The target is a bacterial HicA family toxin from a type II toxin-antitoxin system: MVSLFLKFTDYPCRDVKRALSALGFRFIAQKGSHEQWEKIENGIKRKVTVDCHGGVVKAKDVRSIIAQAGVSKSDFLKVIGKN

The starting binder is a 121-residue nanobody: QVQLVESGGGSVQAGGSLRLSCAASGVTSSIFRMGWFRQAPGKQREFVAAINVILGKPYYADSVKGRFTITRDNAKNTMYLQMDSLKPEDTAVYYCNARAFDSGDLPGDYWGQGTQVTVSS

Structure prediction before any mutation:
């Protein structure tokens, strides 16, 4: 079950990272609270920065992550809802 | 734990076709990606094709685009690789791979034992 009511809310960092993994991203590096994630598929490189604030990724940062990952909101919501 | 069993390998002449199958069993509900890699003698294992289980999206290596098609039967937890227009360069052991969430934040990788594909000129 995917809840669309979570579009503009904070997510646990664990859930965001699991979603990125499911989208093909890998953890590359960490600088303080900022984690760098990267995907290279079909010759395209994409980079995503994850900023955890007390175990949470803020809603505005979630929107940025979706844009950086190059996926639709709908696809992201499907993936994060699957755990 | 995920177990993967490949089948469908064999010998064909160049230009021929083969269909590989990979059946997944065990804790399959956490699988989010399945795919195929291949390894020719003396070479490193290379990516062939994958399918995102959650989104249903396929991905292909440039060397096989237009010739190979990956599909998945969700009900049977079985993935297929249709290989058409086979070339001698496709000769390799083909390995099924699955990525799944285990108890941690990082996914596990699971591999089958491999199935031989031989393409004669």
């Amino acid at each position: 079950m995917v809840s669309l009511f979570l579009k503009f809310t904070d997510y646990p960092c664990r859930d965001v990272k699991r979603a990125l993994s499911a989208l093909g991203f890998r953890f590359i590096a960490q600088k303080g609270s900022h984690e760098q994630w990267e995907k290279i598929e079909n010759g395209i490189k994409r980079k995503v920065t994850v900023d955890c604030h007390g175990g949470v990724v803020k809603a505005k940062d979630v929107r940025s992550i979706i844009a950086q990952a190059g996926v639709s909101k709908s696809d992201f919501l499907k993936v994060i809802g699957k755990n | 734990q995920v177990q993967l069993v490949e089948s469908g390998g064999g010998s064909v002449q160049a230009g021929g076709s083969l269909r590989l199958s990979c059946a997944a069993s065990g804790v399959t509900s956490s699988i989010f990606r399945m795919g195929w890699f291949r390894q020719a003698p003396g070479k490193q294992r290379e990516f062939v094709a994958a399918i995102n289980v959650i989104l249903g999206k396929p991905y292909y290596a440039d060397s096989v685009k237009g010739r190979f098609t990956i599909t998945r039967d969700n009900a049977k937890n079985t993935m297929y690789l249709q290989m058409d227009s086979l070339k001698p360069e496709d000769t390799a052991v083909y390995y099924c791979n699955a990525r799944a969430f285990d108890s941690g934040d990082l996914p596990g990788d699971y591999w089958g034992q491999g199935t031989q594909v031989t393409v004669s000129s």

The site spans the target's helix around Arg18, Ser21 and Ala22, neighboring strands carrying Arg26, Trp37 and Glu41, and a helical patch from Asp75 to Lys82. Numbering runs sequentially along each chain, not by an antibody scheme. All structures and binding effects here are computed, not measured. Each step mutates the parent sequence, meaning the best design so far, which is replaced only when a variant improves on it.

The first step pairs L55E with F101Q, and the resulting complex is predicted to hold together less tightly than the starting one. The binder's Leu55, in CDR2, rests against target Asp75, Lys78 and Val79, while its Phe101, in CDR3, covers target Arg18 and Ala22. The variant has no reliable pose, but polar replacements plausibly sacrifice hydrophobic packing.

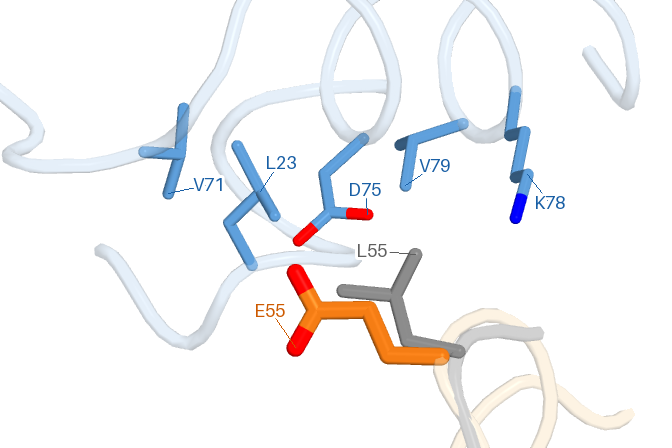
L55E is overlaid on the parent's pose near target Asp75, Lys78 and Val79, with the old side chain gray, the new one orange and target residues blue. In every panel, a dashed line is a polar contact in that particular model; the description keeps to bonds found in a majority of the models.

Here's what F101W and L106Y do to this binder: they keep predicted affinity about the same. Tryptophan retains the contact with target Arg18 but loses Ala22, and neither residue at binder position 106 engages steadily. The binder's Arg99 gains a hydrogen bond to the target's Phe25 backbone but approaches the like-charged Arg26, so gains and losses may cancel.

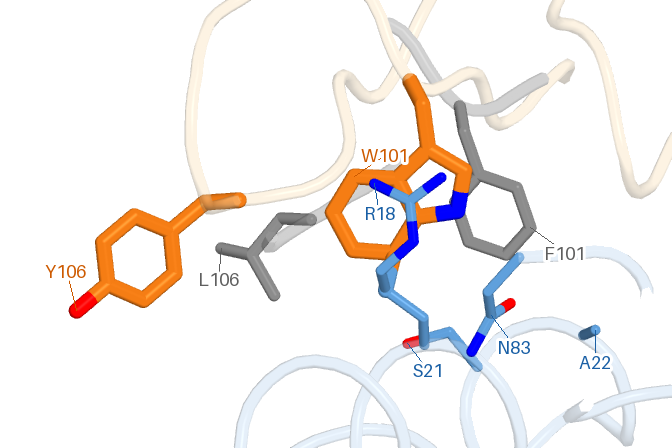
F101W and L106Y are shown with target Arg18, Ser21 and Ala22.

Spanning CDR2 and CDR3, L55A, Y59F and D105W weaken predicted binding. Alanine shortens the binder's Leu55, phenylalanine removes a hydroxyl from the ring beside target Glu41, and tryptophan replaces an aspartate that grazes target Arg14. Lost leucine packing is one possible cause, though the variant cannot be placed with confidence.

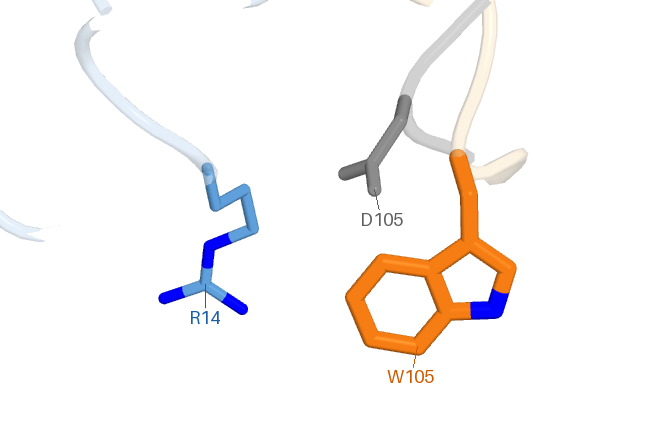
D105W is overlaid on the parent's pose beside target Arg14.

F32Y and D105G, when placed in the parent sequence, shift computed binding unfavorably. The binder's Phe32, in CDR1, lies against target Ser21 and Ala22, where an added hydroxyl may fit poorly, and glycine may loosen CDR3. No dependable pose distinguishes these explanations.

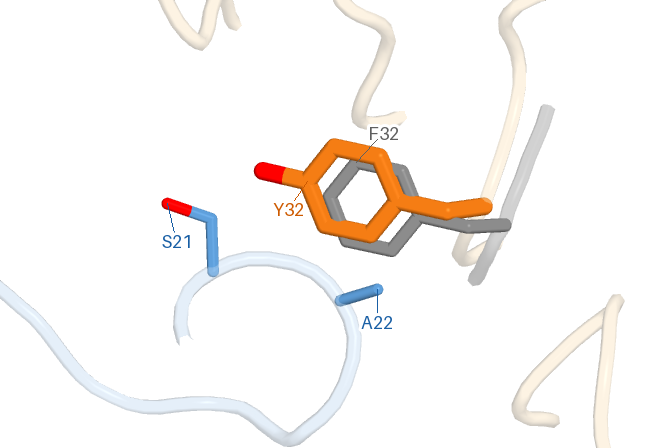
F32Y is shown with target Ser21 and Ala22.

Once F32H and F101W are introduced, the nanobody becomes a tighter binder in the prediction. Histidine keeps the packing against target Ser21 and Ala22 and adds a hydrogen bond to Ser21. Tryptophan spreads across target Arg14, Lys17 and Arg18, whose long, cationic side chains suit a broad aromatic ring. The binder's Arg33 also gains a hydrogen bond to the target's Ala22 backbone. Since F101W gave no gain alongside L106Y, histidine or the pairing may be responsible. Both mutations enter the parent sequence.

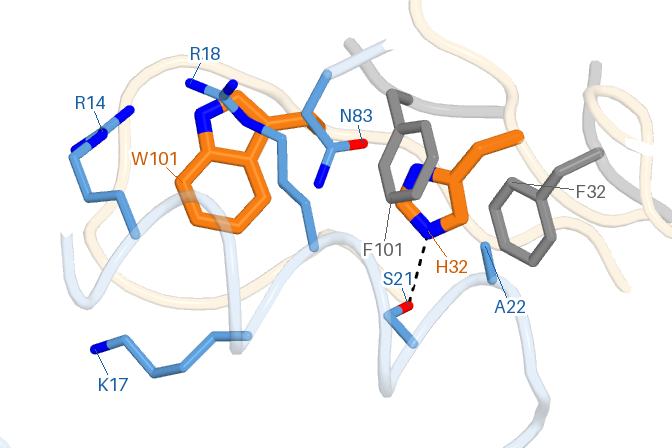
F32H and F101W are shown with target Arg14, Lys17, Arg18, Ser21 and Ala22.

R99Y with G104M yields a binder expected to grip the target far less firmly than the parent sequence. In CDR3, Arg99 hydrogen-bonds to target Ser21 and the Phe25 backbone, and the binder's Gly104 backbone bonds to target Arg14. Methionine may restrict a loop shape that glycine allows, but the pose is uncertain and neither mutation can be blamed alone.

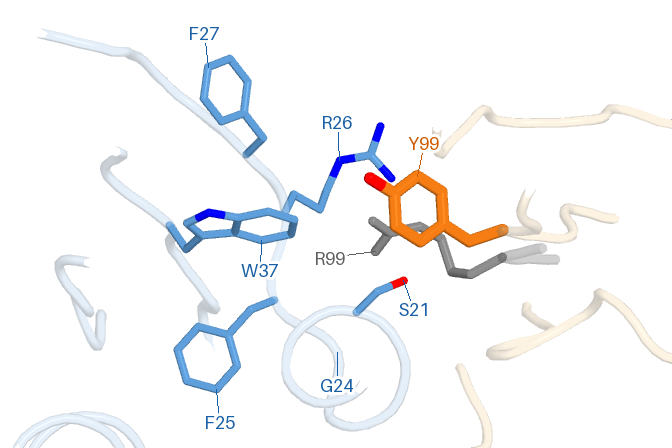
R99Y is shown with target Ser21, Phe25 and Arg26.

The complex between the target and the R33F, R99W variant is predicted to be less tight than the parent's. Both binder arginines donate hydrogen bonds to the target backbone, at Ala22 and Phe25 respectively. Two bulky rings may struggle to replace them, although no trustworthy pose confirms this.

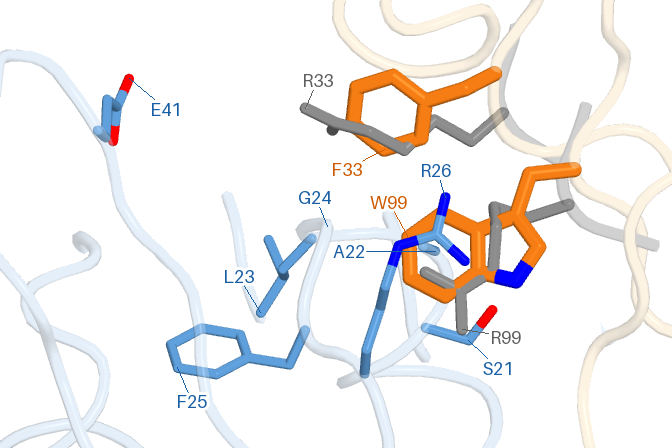
R33F and R99W are shown with target Ala22, Gly24, Phe25 and Arg26.

Here's what R33L and L55P do: they sharply lower predicted affinity. Leucine cannot make the arginine's hydrogen bond to target Ala22, while proline constrains CDR2 and offers less reach toward target Val79. Either could contribute, and the binding geometry is unresolved.

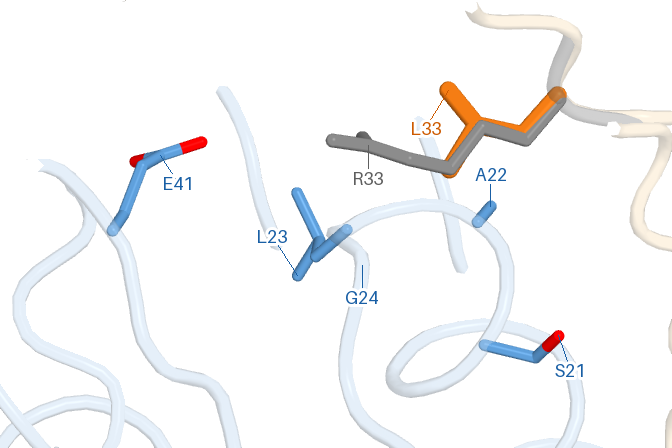
R33L is overlaid on the parent's pose near target Ala22 and Gly24.

Within CDR2, L55P and Y59D greatly weaken modelled binding. The binder's Tyr59 now only brushes target Glu41, but aspartate would bring a like charge near it. No clear pose emerges, though another loss involving binder Leu55 suggests that its packing matters.

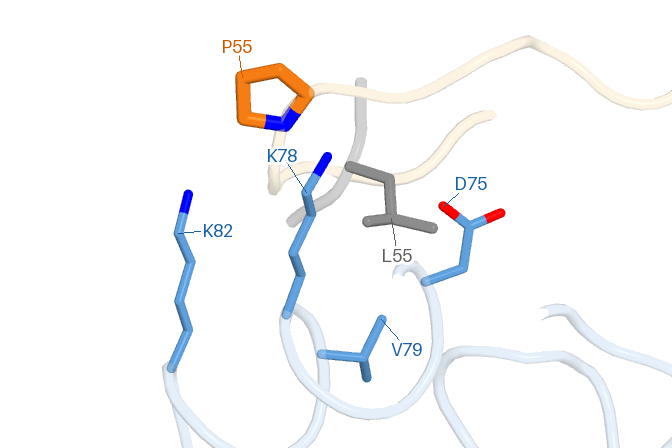
L55P is overlaid on the parent's pose near target Asp75, Lys78 and Val79.

R33H, K57N and Y59R, when placed in the parent sequence, leave predicted binding roughly where it was. Histidine still touches target Ala22 and Gly24 but drops the hydrogen bond, and asparagine gives up the salt bridge to target Asp75. The new arginine pairs with target Glu41, albeit close to the positive Lys39. One salt bridge may be compensating for another.

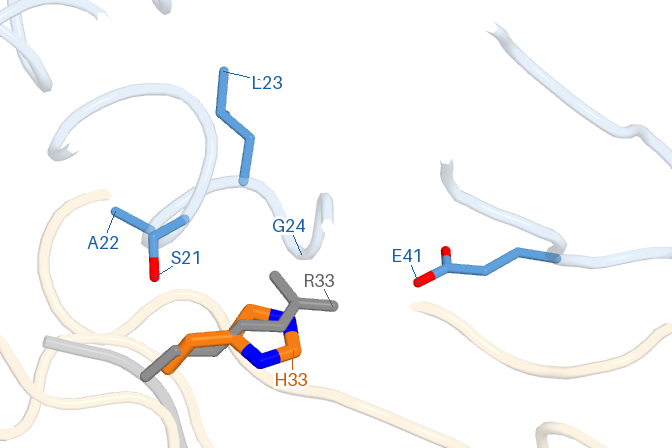
R33H is shown with target Ala22, Gly24 and Glu41.

Once I54T and L55M are introduced, the nanobody is predicted to become a much weaker binder. Its Ile54 sits against target Val79 and Lys82, forming a hydrophobic pair with its Leu55. Threonine is smaller and more polar, and methionine more flexible, so the pair may fit less snugly. There is no reliable pose to check this against.

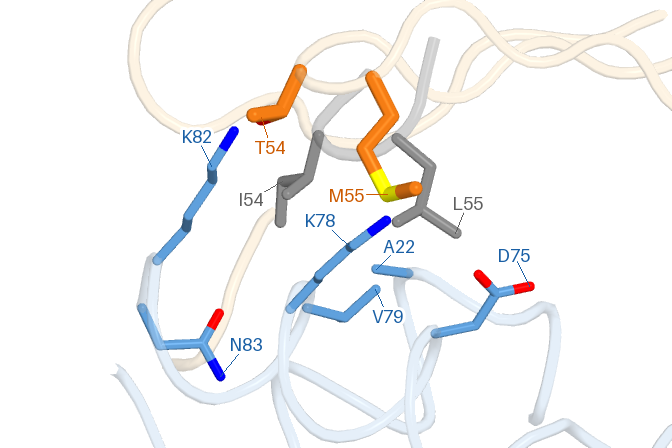
I54T and L55M are overlaid on the parent's pose near target Lys78, Val79 and Lys82.

W101F, L106D and D109E yield a binder computed to grip less firmly than the parent sequence. There, binder Leu106 now lies against target Phe27 and Trp37, and binder Asp109 forms a salt bridge with target Arg26. The variant's placement is uncertain, but a smaller ring at 101, a charge against aromatic surface and a longer acid could each cost something.

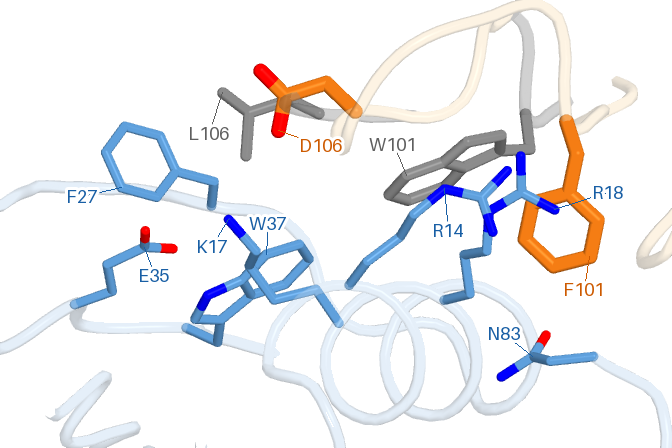
W101F and L106D are shown with target Lys17, Arg18, Phe27 and Trp37.

The complex with the K57R, L106N variant is predicted to be about as tight as the parent's. Arginine preserves the salt bridge to target Asp75, while asparagine loses the packing against target Phe27 and Trp37. That suggests leucine contributes only modestly at binder position 106.

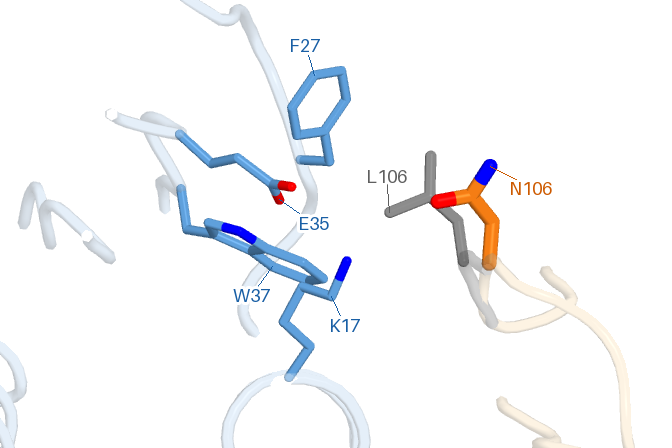
L106N is shown with target Phe27, Glu35 and Trp37.

Here's what N97R and R99I do to this binder: they lower its expected affinity. Its Asn97 sits at the edge of target Arg26, which could repel an incoming arginine, and isoleucine cannot supply the side-chain hydrogen bonds of binder Arg99. Without a settled pose, both remain inferences.

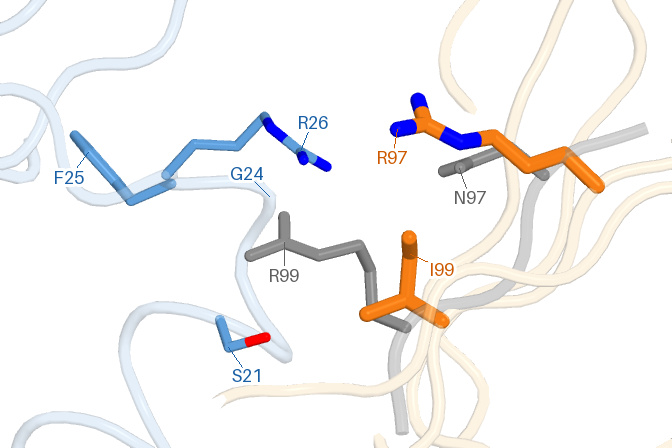
N97R and R99I are shown with target Ser21, Phe25 and Arg26.

In CDR3, R99Y and W101D greatly weaken predicted binding. Aspartate might seem suited to target Arg14, Lys17 and Arg18, but it removes the broad ring lying across them. The variant has no convincing pose, and tyrosine again arrives with a second mutation, leaving its own effect unknown.

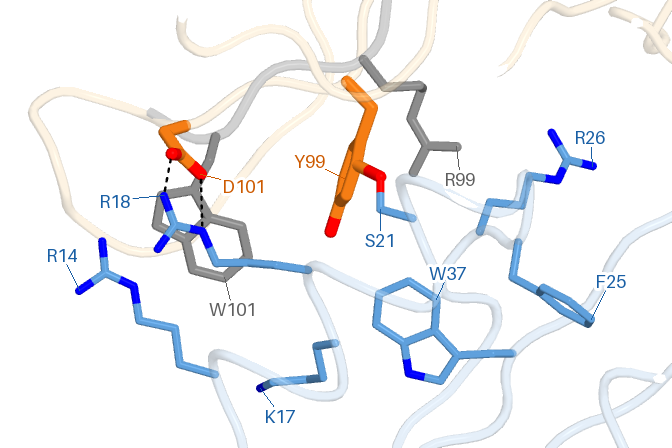
R99Y and W101D are shown with target Lys17, Arg18, Ser21 and Phe25.

I54E, L55H and K57R, when placed in the parent sequence, shift computed binding very unfavorably. Arginine at 57 was tolerated earlier, so suspicion falls on the two polar replacements facing target Val79. The pose is unresolved, but the target's nearby Lys78 and Lys82 do not appear to rescue a design with glutamate here.

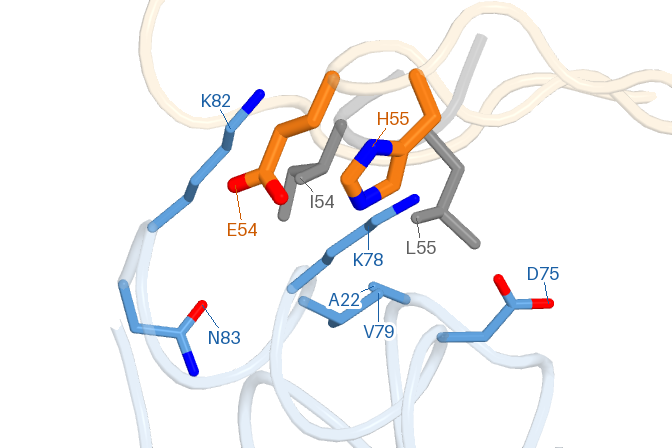
I54E and L55H are overlaid on the parent's pose near target Lys78, Val79 and Lys82.

Once Y59N and D105W are introduced, the nanobody is modelled as a tighter binder. Asparagine turns a glancing contact with target Glu41 into a hydrogen bond. Binder position 105 keeps its backbone hydrogen bond to target Lys17, so the contacts reveal no particular benefit from tryptophan. Both mutations are carried forward.

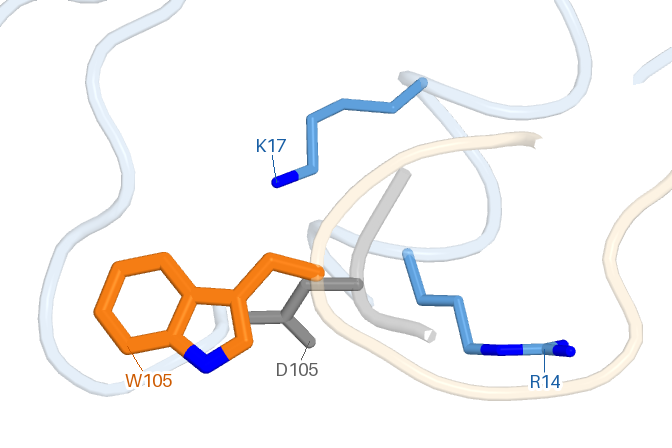
D105W is shown with target Arg14 and Lys17.

N52L, R99Y and L106Y yield a binder predicted to grip far more firmly than the parent sequence. In CDR2, leucine trades a hydrogen bond to the target's Ala22 backbone for hydrophobic contact with Leu23. Binder Tyr99 keeps the bond to the target's Phe25 backbone and lies against Ser21, Phe25 and Arg26, without placing a positive charge beside that arginine. Binder Tyr106 retains target Phe27 and Trp37 and adds a hydrogen bond to Glu35. Meanwhile, binder His32 takes over from Arg33 in bonding to the target's Ala22 backbone.

All three mutations join the parent sequence. R99Y also appeared in two large losses, which shows why a combination says little about any one member.

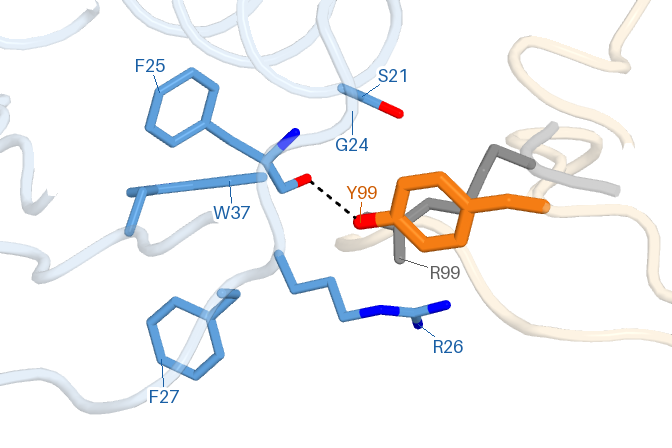
R99Y is shown with target Ser21, Phe25, Arg26 and Trp37.

The complex with the H32Y, Y106L, D109E variant is predicted to be far less tight than the parent's. Tyrosine still touches target Ser21 and Ala22 but loses both of histidine's hydrogen bonds. Leucine at 106 makes no lasting contact, and glutamate, despite conserving the charge, loses the salt bridge to target Arg26. Binder Tyr99 also loses its hydrogen bond, suggesting that these contacts support one another.

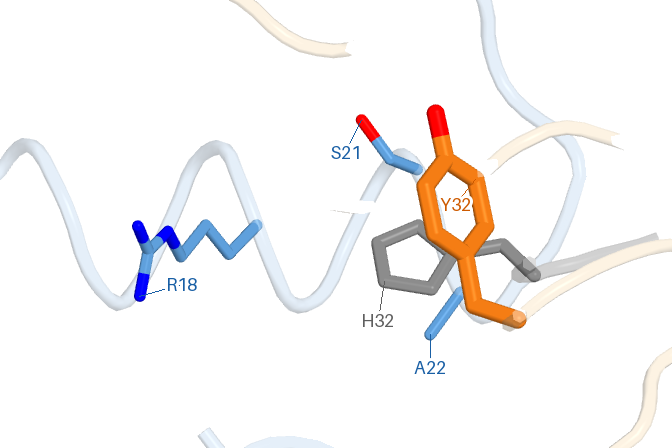
H32Y is shown with target Arg18, Ser21 and Ala22.

The best design carries F32H, N52L, Y59N, R99Y, F101W, D105W and L106Y, has a confidently modelled interface, and is predicted to bind far better than the start: QVQLVESGGGSVQAGGSLRLSCAASGVTSSIHRMGWFRQAPGKQREFVAAILVILGKPNYADSVKGRFTITRDNAKNTMYLQMDSLKPEDTAVYYCNAYAWDSGWYPGDYWGQGTQVTVSS

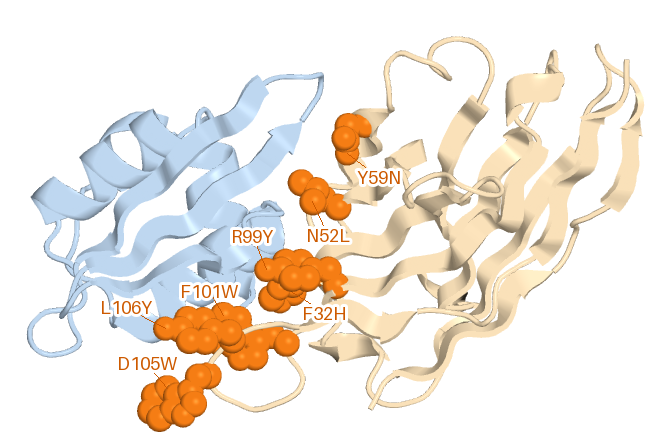
The final complex shows the target in pale blue and the binder in pale orange, with side chains that differ from the start as orange spheres.

Against this target, the predictions favor aliphatic side chains in CDR2: Leu52 against target Leu23, and Ile54 and Leu55 around target Val79. They also favor rings that both pack and hydrogen-bond, with binder His32 at target Ser21 and Ala22, binder Tyr99 at target Phe25, and binder Tyr106 at target Phe27, Glu35 and Trp37. The binder's broad Trp101 covers target Lys17, Arg18, Ser21 and Trp37. Around this core, binder Asp109 pairs with target Arg26, binder Asn59 meets target Glu41, and lysine or arginine at 57 pairs with target Asp75.

The predictions disfavor designs that replace binder Ile54 or Leu55, put tyrosine at 32, place a small or polar residue at 101, or lengthen Asp109. Because every step changes several residues, these preferences are best read as properties of combinations, with close packing and well-placed hydrogen bonds favored over charge matching alone.